User: The target is the probable chemoreceptor glutamine deamidase CheD, from bacteria.

Target sequence: MSDLILGIGEYGVSKTPGSMVKTYALGSCVAVTMYEPNLKIAGMVHVALPESKLNTAKGEQCPGYFADLGVPLLFKEMVRLGCHARGRGLVVKMLGGAAVMAGNDTFNIGKRNILAVKKILWKLGMGPVAEDVGANYSRTVSLHVDTGLVNVSCPGRGQWQI

Starting nanobody, numbered sequentially: DVQLVESGGGLVQAGGSLRLSCAASGFTLSDYATYWGRQAPGKGREWVSGVLGDGSDTAYASSVKGRFTISRDNAKNTLYLQMNNLKPEDTALYYCARDDFDVGTAEIYSYWGQGTQVTVSS

Predicted starting complex, target first:
């Protein structure tokens, strides 16, 4: 099994049977998953910041770092592989956006990432069918290629699915 | 051609109601997320309310939540905004809009109408 592991600001898509698309330890970052259940195409982006205008050079180097670039690019790759051009039938979920330090997040990065991802998804004509966002704990996320199920784990809190 | 034509604006006293309509042509409303925006004199455009193409979700700006209701009639290909308990600060040009995603460039482009004026007197 060849899992696809995504770091901060990375995005990717897998069709490999029996495999997963994974990202680790989301704090204020937000993962967006996209799944096409008929073709079994699984995609994810690990977003770190809400808008590319904050650092245009970083956006050119690593567009998945920003919600406004990474989410559309993930969707473009899904469409390239056979998904509907307007996202019909695409299952979208979002996870993360935690408050890194409760009461001390001067820039509210987690909340701003959640809002930016929702905004860009709406502009693409989509909304998440499930969310596990906010709060004050980290999330490790696995998207199963065969099923589209999303497993979430957090040290000390266990595992659950969405 | 994609066209959005707004109507139903006018002059109304504070506390009153209006219903705006947006007749869409050149595309099917239920295939796209669509929304209402407004632009007050001397201010930038403000997103007001939206609905997803399949109707599964609606959203409202905090300034209008509880007072405005977005809806649509798919048979007439028309989007509506019911505005109740209107306030002078709701005075604006109201327009409906649809965004489109260009797969080739990965860019989002907007289509919007000319708008319909709503004026709320105190």
């Amino acid at each position: 099994m060849s899992d696809l592991i995504l770091g901060i600001g990375e995005y990717g898509v897998s069709k490999t049977p029996g495999s997963m698309v994974k990202t680790y330890a989301l704090g204020s970052c937000v993962a967006v998953t996209m799944y096409e259940p008929n073709l079994k195409i699984a995609g994810m982006v690990h977003v770190a910041l809400p808008e590319s205008k904050l650092n245009t050079a970083k956006g050119e180097q690593c567009p998945g770092y920003f919600a406004d670039l990474g989410v559309p690019l993930l969707f473009k790759e899904m469409v390239r592989l056979g998904c509907h051009a307007r996202g019909r039938g695409l299952v979208v979920k979002m996870l993360g956006g935690a408050a890194v330090m409760a009461g001390n997040d001067t820039f509210n990065i987690g909340k701003r990432n959640i809002l930016a991802v929702k905004k860009i998804l709406w502009k693409l004509g989509m909304g998440p069918v499930a969310e596990d966002v906010g709060a004050n704990y980290s999330r490790t996320v696995s998207l199963h290629v065969d099923t589209g199920l999303v497993n979430v784990s957090c040290p000390g809190r266990g595992q659950w699915q969405i | 051609d994609v066209q959005l034509v707004e109507s139903g604006g006018g002059l109304v006293q504070a506390g009153g109601s209006l219903r705006l309509s947006c007749a869409a042509s050149g595309f099917t409303l239920s295939d796209y997320a669509t929304y209402w925006g407004r632009q007050a004199p001397g201010k930038g455009r403000e997103w007001v309310s939206g609905v997803l193409g399949d109707g599964s979700d609606t959203a409202y700006a905090s300034s209008v939540k509880g007072r405005f209701t977005i809806s649509r009639d798919n048979a007439k290909n028309t989007l509506y905004l019911q505005m109740n308990n209107l306030k002078p600060e709701d005075t604006a040009l109201y327009y409906c809009a649809r965004d489109d995603f260009d797969v080739g460039t990965a860019e989002i482009y907007s289509y919007w109408g000319q708008g319909t004026q709503v004026t709320v007197s105190s």

Reply: The structures and binding effects described here, however plausible, are predictions rather than measurements.

User: After L52Y, how well does the nanobody bind?

Reply: It is predicted to bind far less well. In CDR2, L52 rests against target W122, G125 and M126, whereas the mutant has no reliable pose. Tyrosine may be too large to fit there.

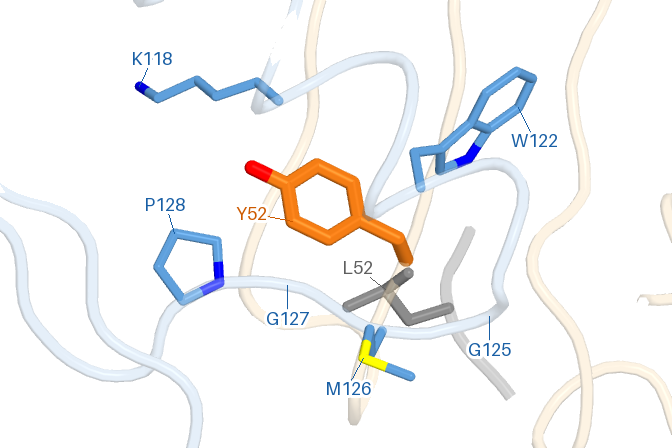
L52Y near target W122, G125 and M126, with the old side chain gray, the new one orange and target residues blue. Dashes in these pictures mark polar contacts in a single prediction; the text goes by what most predictions agree on, which may be fewer bonds.

User: Is binding impaired by A59I with G104W?

Reply: Yes, severely, in the prediction. Binder A59 touches target W122, and G104 in CDR3 hydrogen-bonds through its backbone to target K76. No convincing complex forms with the larger side chains. Crowding is plausible, but either change could be responsible.

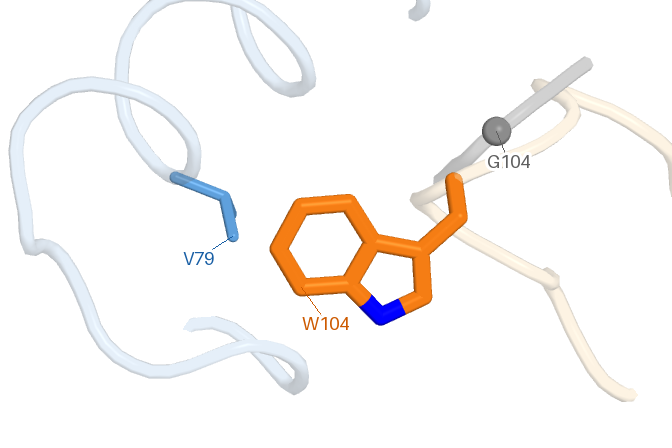
G104W beside target V79.

User: Is the effect of D31P with D99P on affinity positive, negative, or null?

Reply: Negative, as modelled. D31 in CDR1 forms a salt bridge with target R88, and D99 in CDR3 forms one with target K123. The prolines remove both charges and constrain the backbone, either of which might explain why this mutant's placement is uncertain.

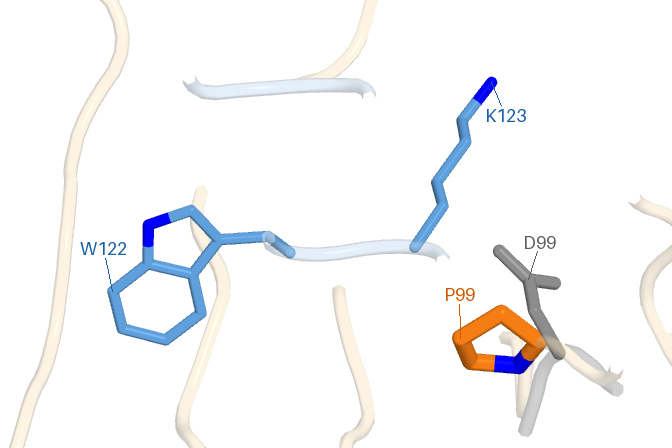
D99P near target W122 and K123.

User: How well does it bind after G50A with D99L?

Reply: Much less well, the prediction suggests, with no dependable pose. Binder G50 only grazes target W122, while leucine at 99 cannot keep the salt bridge to target K123. The lost charge is a reasonable suspect, though neither change is tested alone.

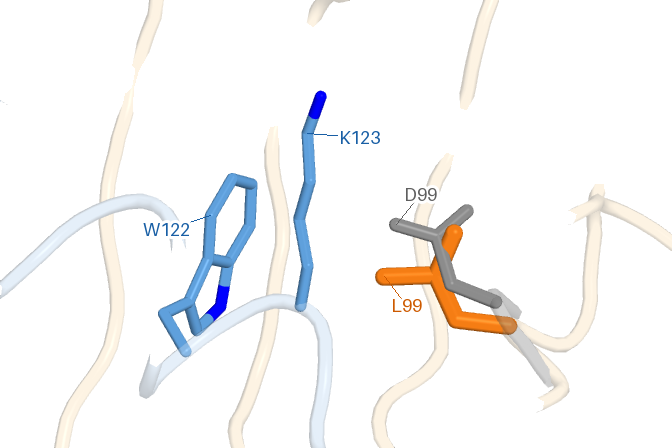
D99L near target W122 and K123.

User: Do D57V and T58F together impair binding?

Reply: No, predicted binding is preserved. Valine lies against target W122 as the aspartate does, so the charge at 57 seems dispensable. Binder position 58 goes from a marginal touch on that tryptophan to no lasting contact. Neither change is kept.

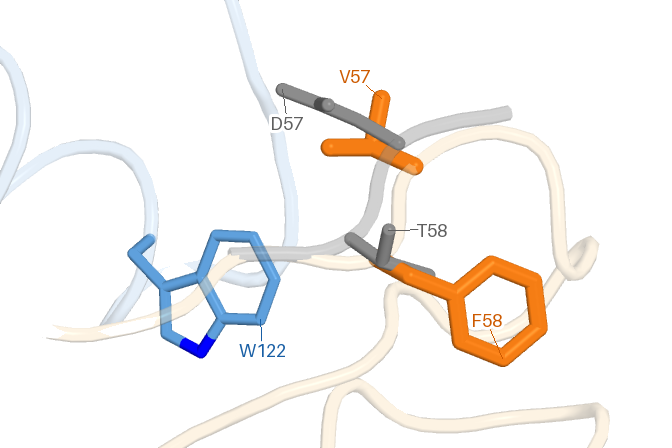
D57V and T58F beside target W122.

User: Is T58F alone positive, negative, or null?

Reply: Null, as computed. F58 again finds no steady partner, and although binder W47 now meets target W122, that brings no evident benefit. The starting design remains the parent sequence.

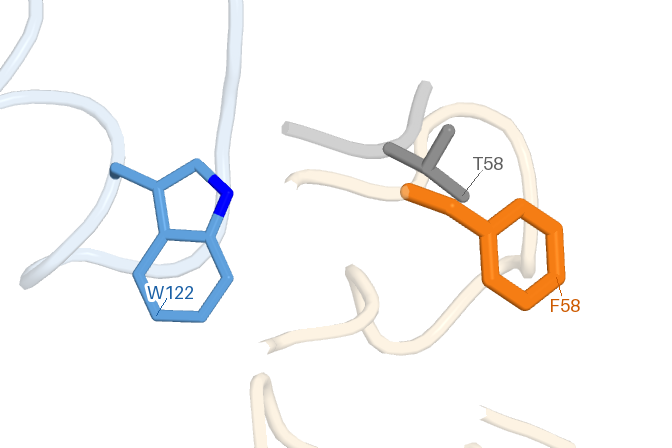
T58F beside target W122.

User: How does the nanobody fare after F101P?

Reply: It is expected to bind far more weakly. F101 in CDR3 sits among target P72, F75, K76 and L124, a largely hydrophobic helical surface. The mutant cannot be placed with confidence, probably because proline removes the aromatic ring and may distort the loop.

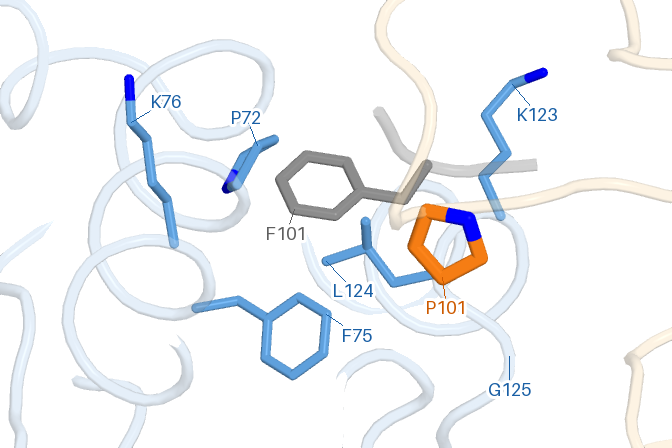
F101P laid onto the parent sequence's pose, near target P72, F75, K76 and L124.

User: Is binding impaired by D31H?

Reply: Yes, it is predicted to weaken, and no clear binding arrangement emerges. Histidine lacks the negative charge that pairs D31 with target R88, which suggests that an acidic side chain suits this position.

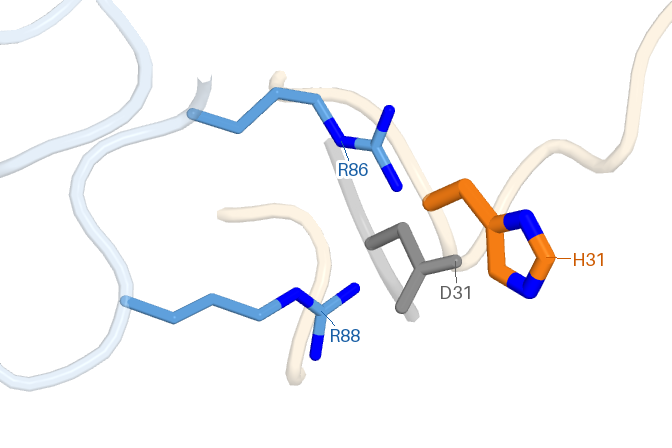
D31H near target R86 and R88.

User: Which way, if any, does D57F move affinity?

Reply: Downward, in the prediction. Binder D57 contacts target W122, but the mutant has no trustworthy pose. Since valine is tolerated here, the ring's bulk is a likelier cause than the lost charge.

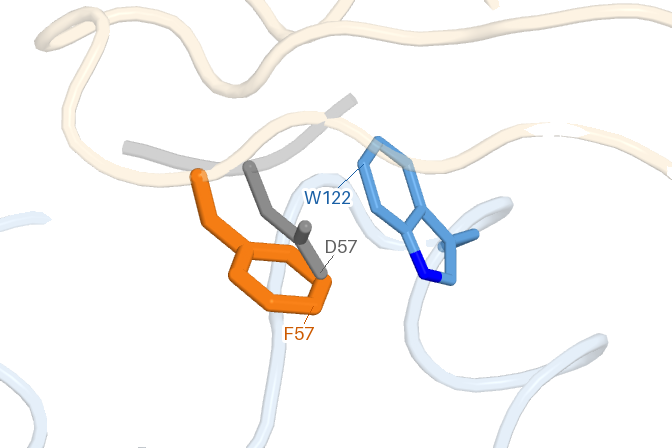
D57F beside target W122.

User: After I108F, how well does it bind?

Reply: Better than before, as modelled. This CDR3 position keeps its contacts with target K123 and L124 and trades I120 for P72, so the ring may span the helical surface better. Nearby, binder V103 replaces F101 against target K76, and binder D99 loses its packing against target K123. This mutant becomes the parent sequence.

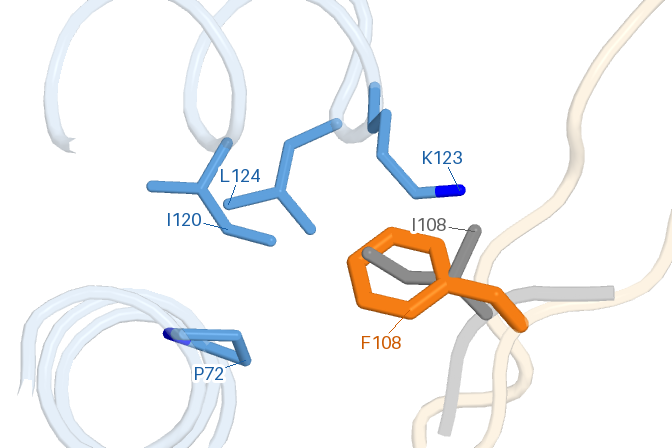
I108F among target P72, I120, K123 and L124.

User: Does A106Y impair binding?

Reply: Yes, computed binding is weaker. A106 in CDR3 only brushes target K76, whereas tyrosine reaches target P72 and L73 and hydrogen-bonds to the backbone of L69. Binder D31 also gains a salt bridge to target R86, and binder V103 meets target F75. These added contacts do not explain the decline.

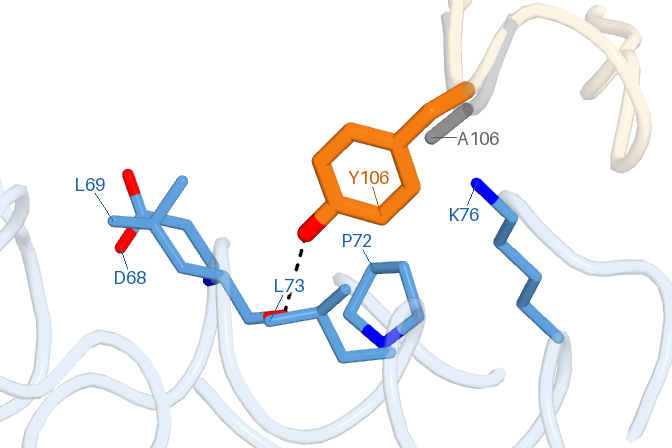
A106Y near target L69, P72, L73 and K76.

User: Is the effect of V103W positive, negative, or null?

Reply: Strongly negative, by prediction. V103 in CDR3 fits against target K76 and V79, and with tryptophan there is no credible pose. The space beside this helix may be too tight for a large ring.

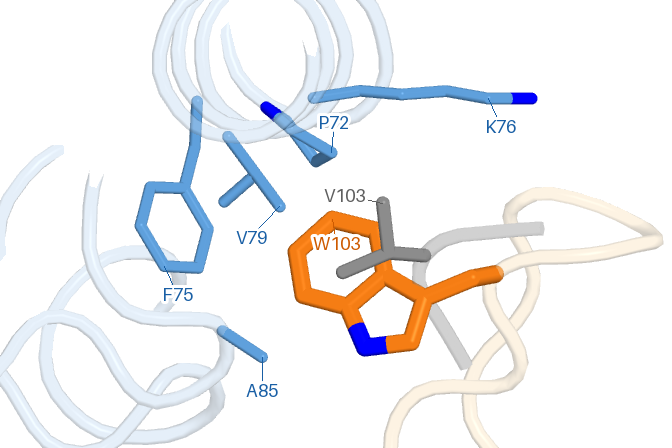
V103W near target F75, K76 and V79.

User: How well does it bind with V51I and G104E?

Reply: About as well as before, according to the prediction. Binder position 51 skims target W122 with either side chain. G104 has only a faint contact with target K76 in the current parent sequence; E104 makes a backbone hydrogen bond to it, but binder V103 loses its contact with that lysine. These shifts may cancel, and neither change is kept.

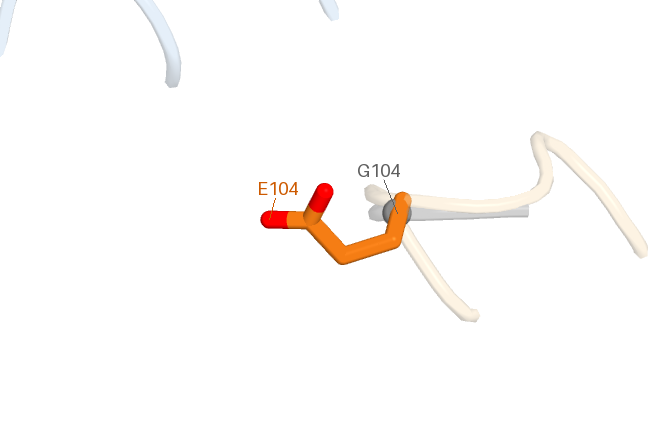
G104E, with no target residue near enough to draw.

User: Is binding impaired by G50P with D57Q?

Reply: Not at all; it is predicted to be enhanced. P50 presses against target W122, which glycine hardly reaches. Q57 keeps its contact with that tryptophan, extends to target G127 and hydrogen-bonds to the backbone of P128. Binder A33 and W47 gain contacts with target G125 and K119, respectively, while binder D31 loses its bridge to target R88.

Added nonpolar surface at 50 and glutamine's longer reach and hydrogen-bond donor could both help, but their shares cannot be separated. Both join the parent sequence.

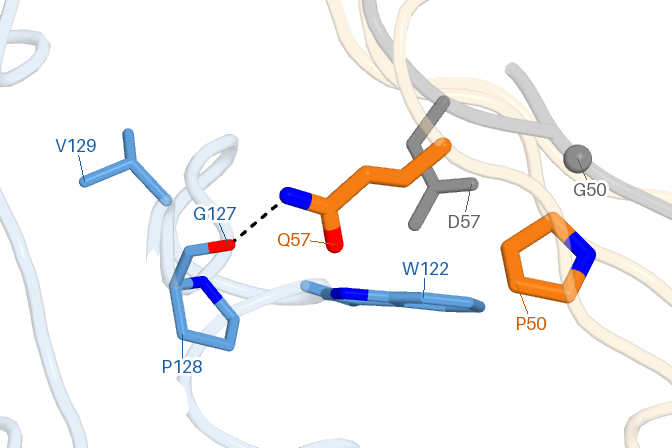
D57Q and G50P near target W122, G127 and P128.

User: What effect do L29F and P50M have on affinity?

Reply: A positive one, as computed. Methionine keeps position 50 against target W122, perhaps fitting the ring more flexibly, while neither residue at 29 in CDR1 makes steady target contact. Binder D31 now forms salt bridges with target R86 and R88, although binder A33 and L52 ease away from target G125 and W122, respectively. Either change could supply the gain, and both are carried forward.

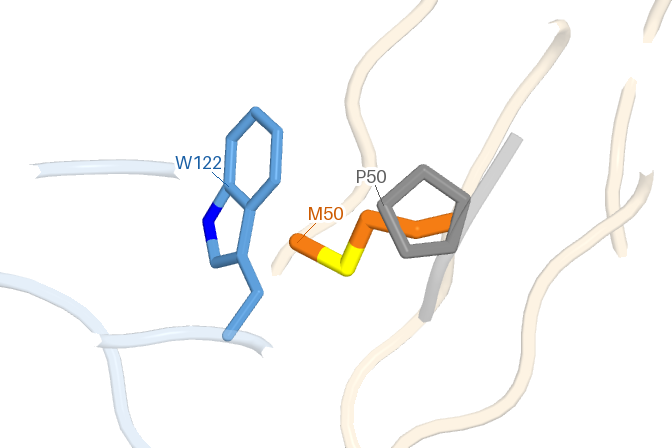
P50M beside target W122.

User: After A33N with V103Y, how well does it bind?

Reply: Far less well, the prediction indicates, and its position on the target is unresolved. Binder A33 lies at the fringe of target W122 and G125, while V103 contacts target K76 and V79. Crowding at 103 would agree with V103W, but A33N may also contribute. The parent sequence stays.

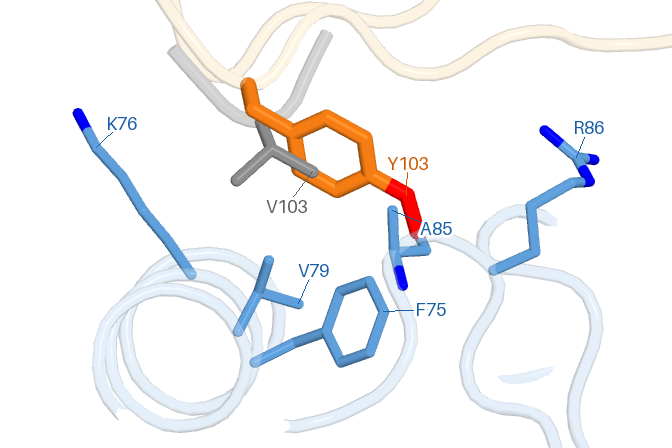
V103Y near target F75, K76 and V79.

User: Which design ranks highest, and what does this target want from a binder?

Reply: The best carries L29F, G50M, D57Q and I108F relative to the start, and is predicted to bind far better, with a confidently modelled interface.

Its sequence: DVQLVESGGGLVQAGGSLRLSCAASGFTFSDYATYWGRQAPGKGREWVSMVLGDGSQTAYASSVKGRFTISRDNAKNTLYLQMNNLKPEDTALYYCARDDFDVGTAEFYSYWGQGTQVTVSS

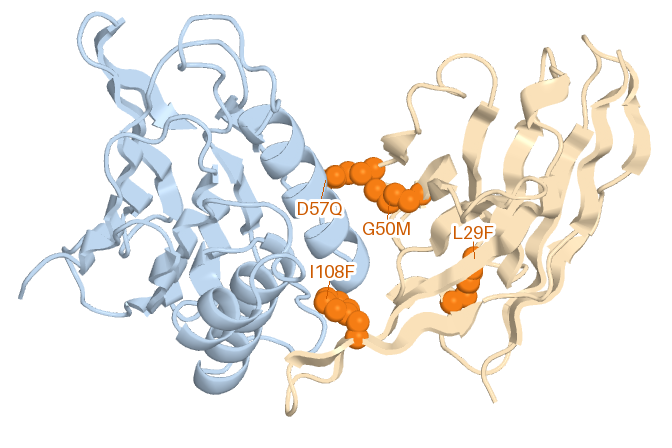
The final complex, with the target pale blue, the binder pale orange and side chains that differ from the start as orange spheres.

The predictions favor hydrophobic cover for the target's helices: phenylalanines at binder 101 and 108 over target P72 and L124, and a compact valine at 103 against target K76 and V79. Target W122 is surrounded by binder Y35, W47, M50 and A59, with Y35 also hydrogen-bonding to the target backbone.

Along the adjoining target loop, they favor leucine at binder 52 against M126 and glutamine at binder 57 reaching the backbone of P128. Aspartates at binder 31 and 99 suit the target's basic residues, R86 and R88 for the first and K123 for the second. The support for F29, M50 and Q57 comes only from paired changes.

They disfavor proline at 101, histidine at 31, and the large aromatic rings tried at 52, 57, 103 and 106. Both mutants that replace D99 also fare worse, though each has a second change. Added bulk appears to help only where there is room, and extra contacts alone do not ensure stronger predicted binding.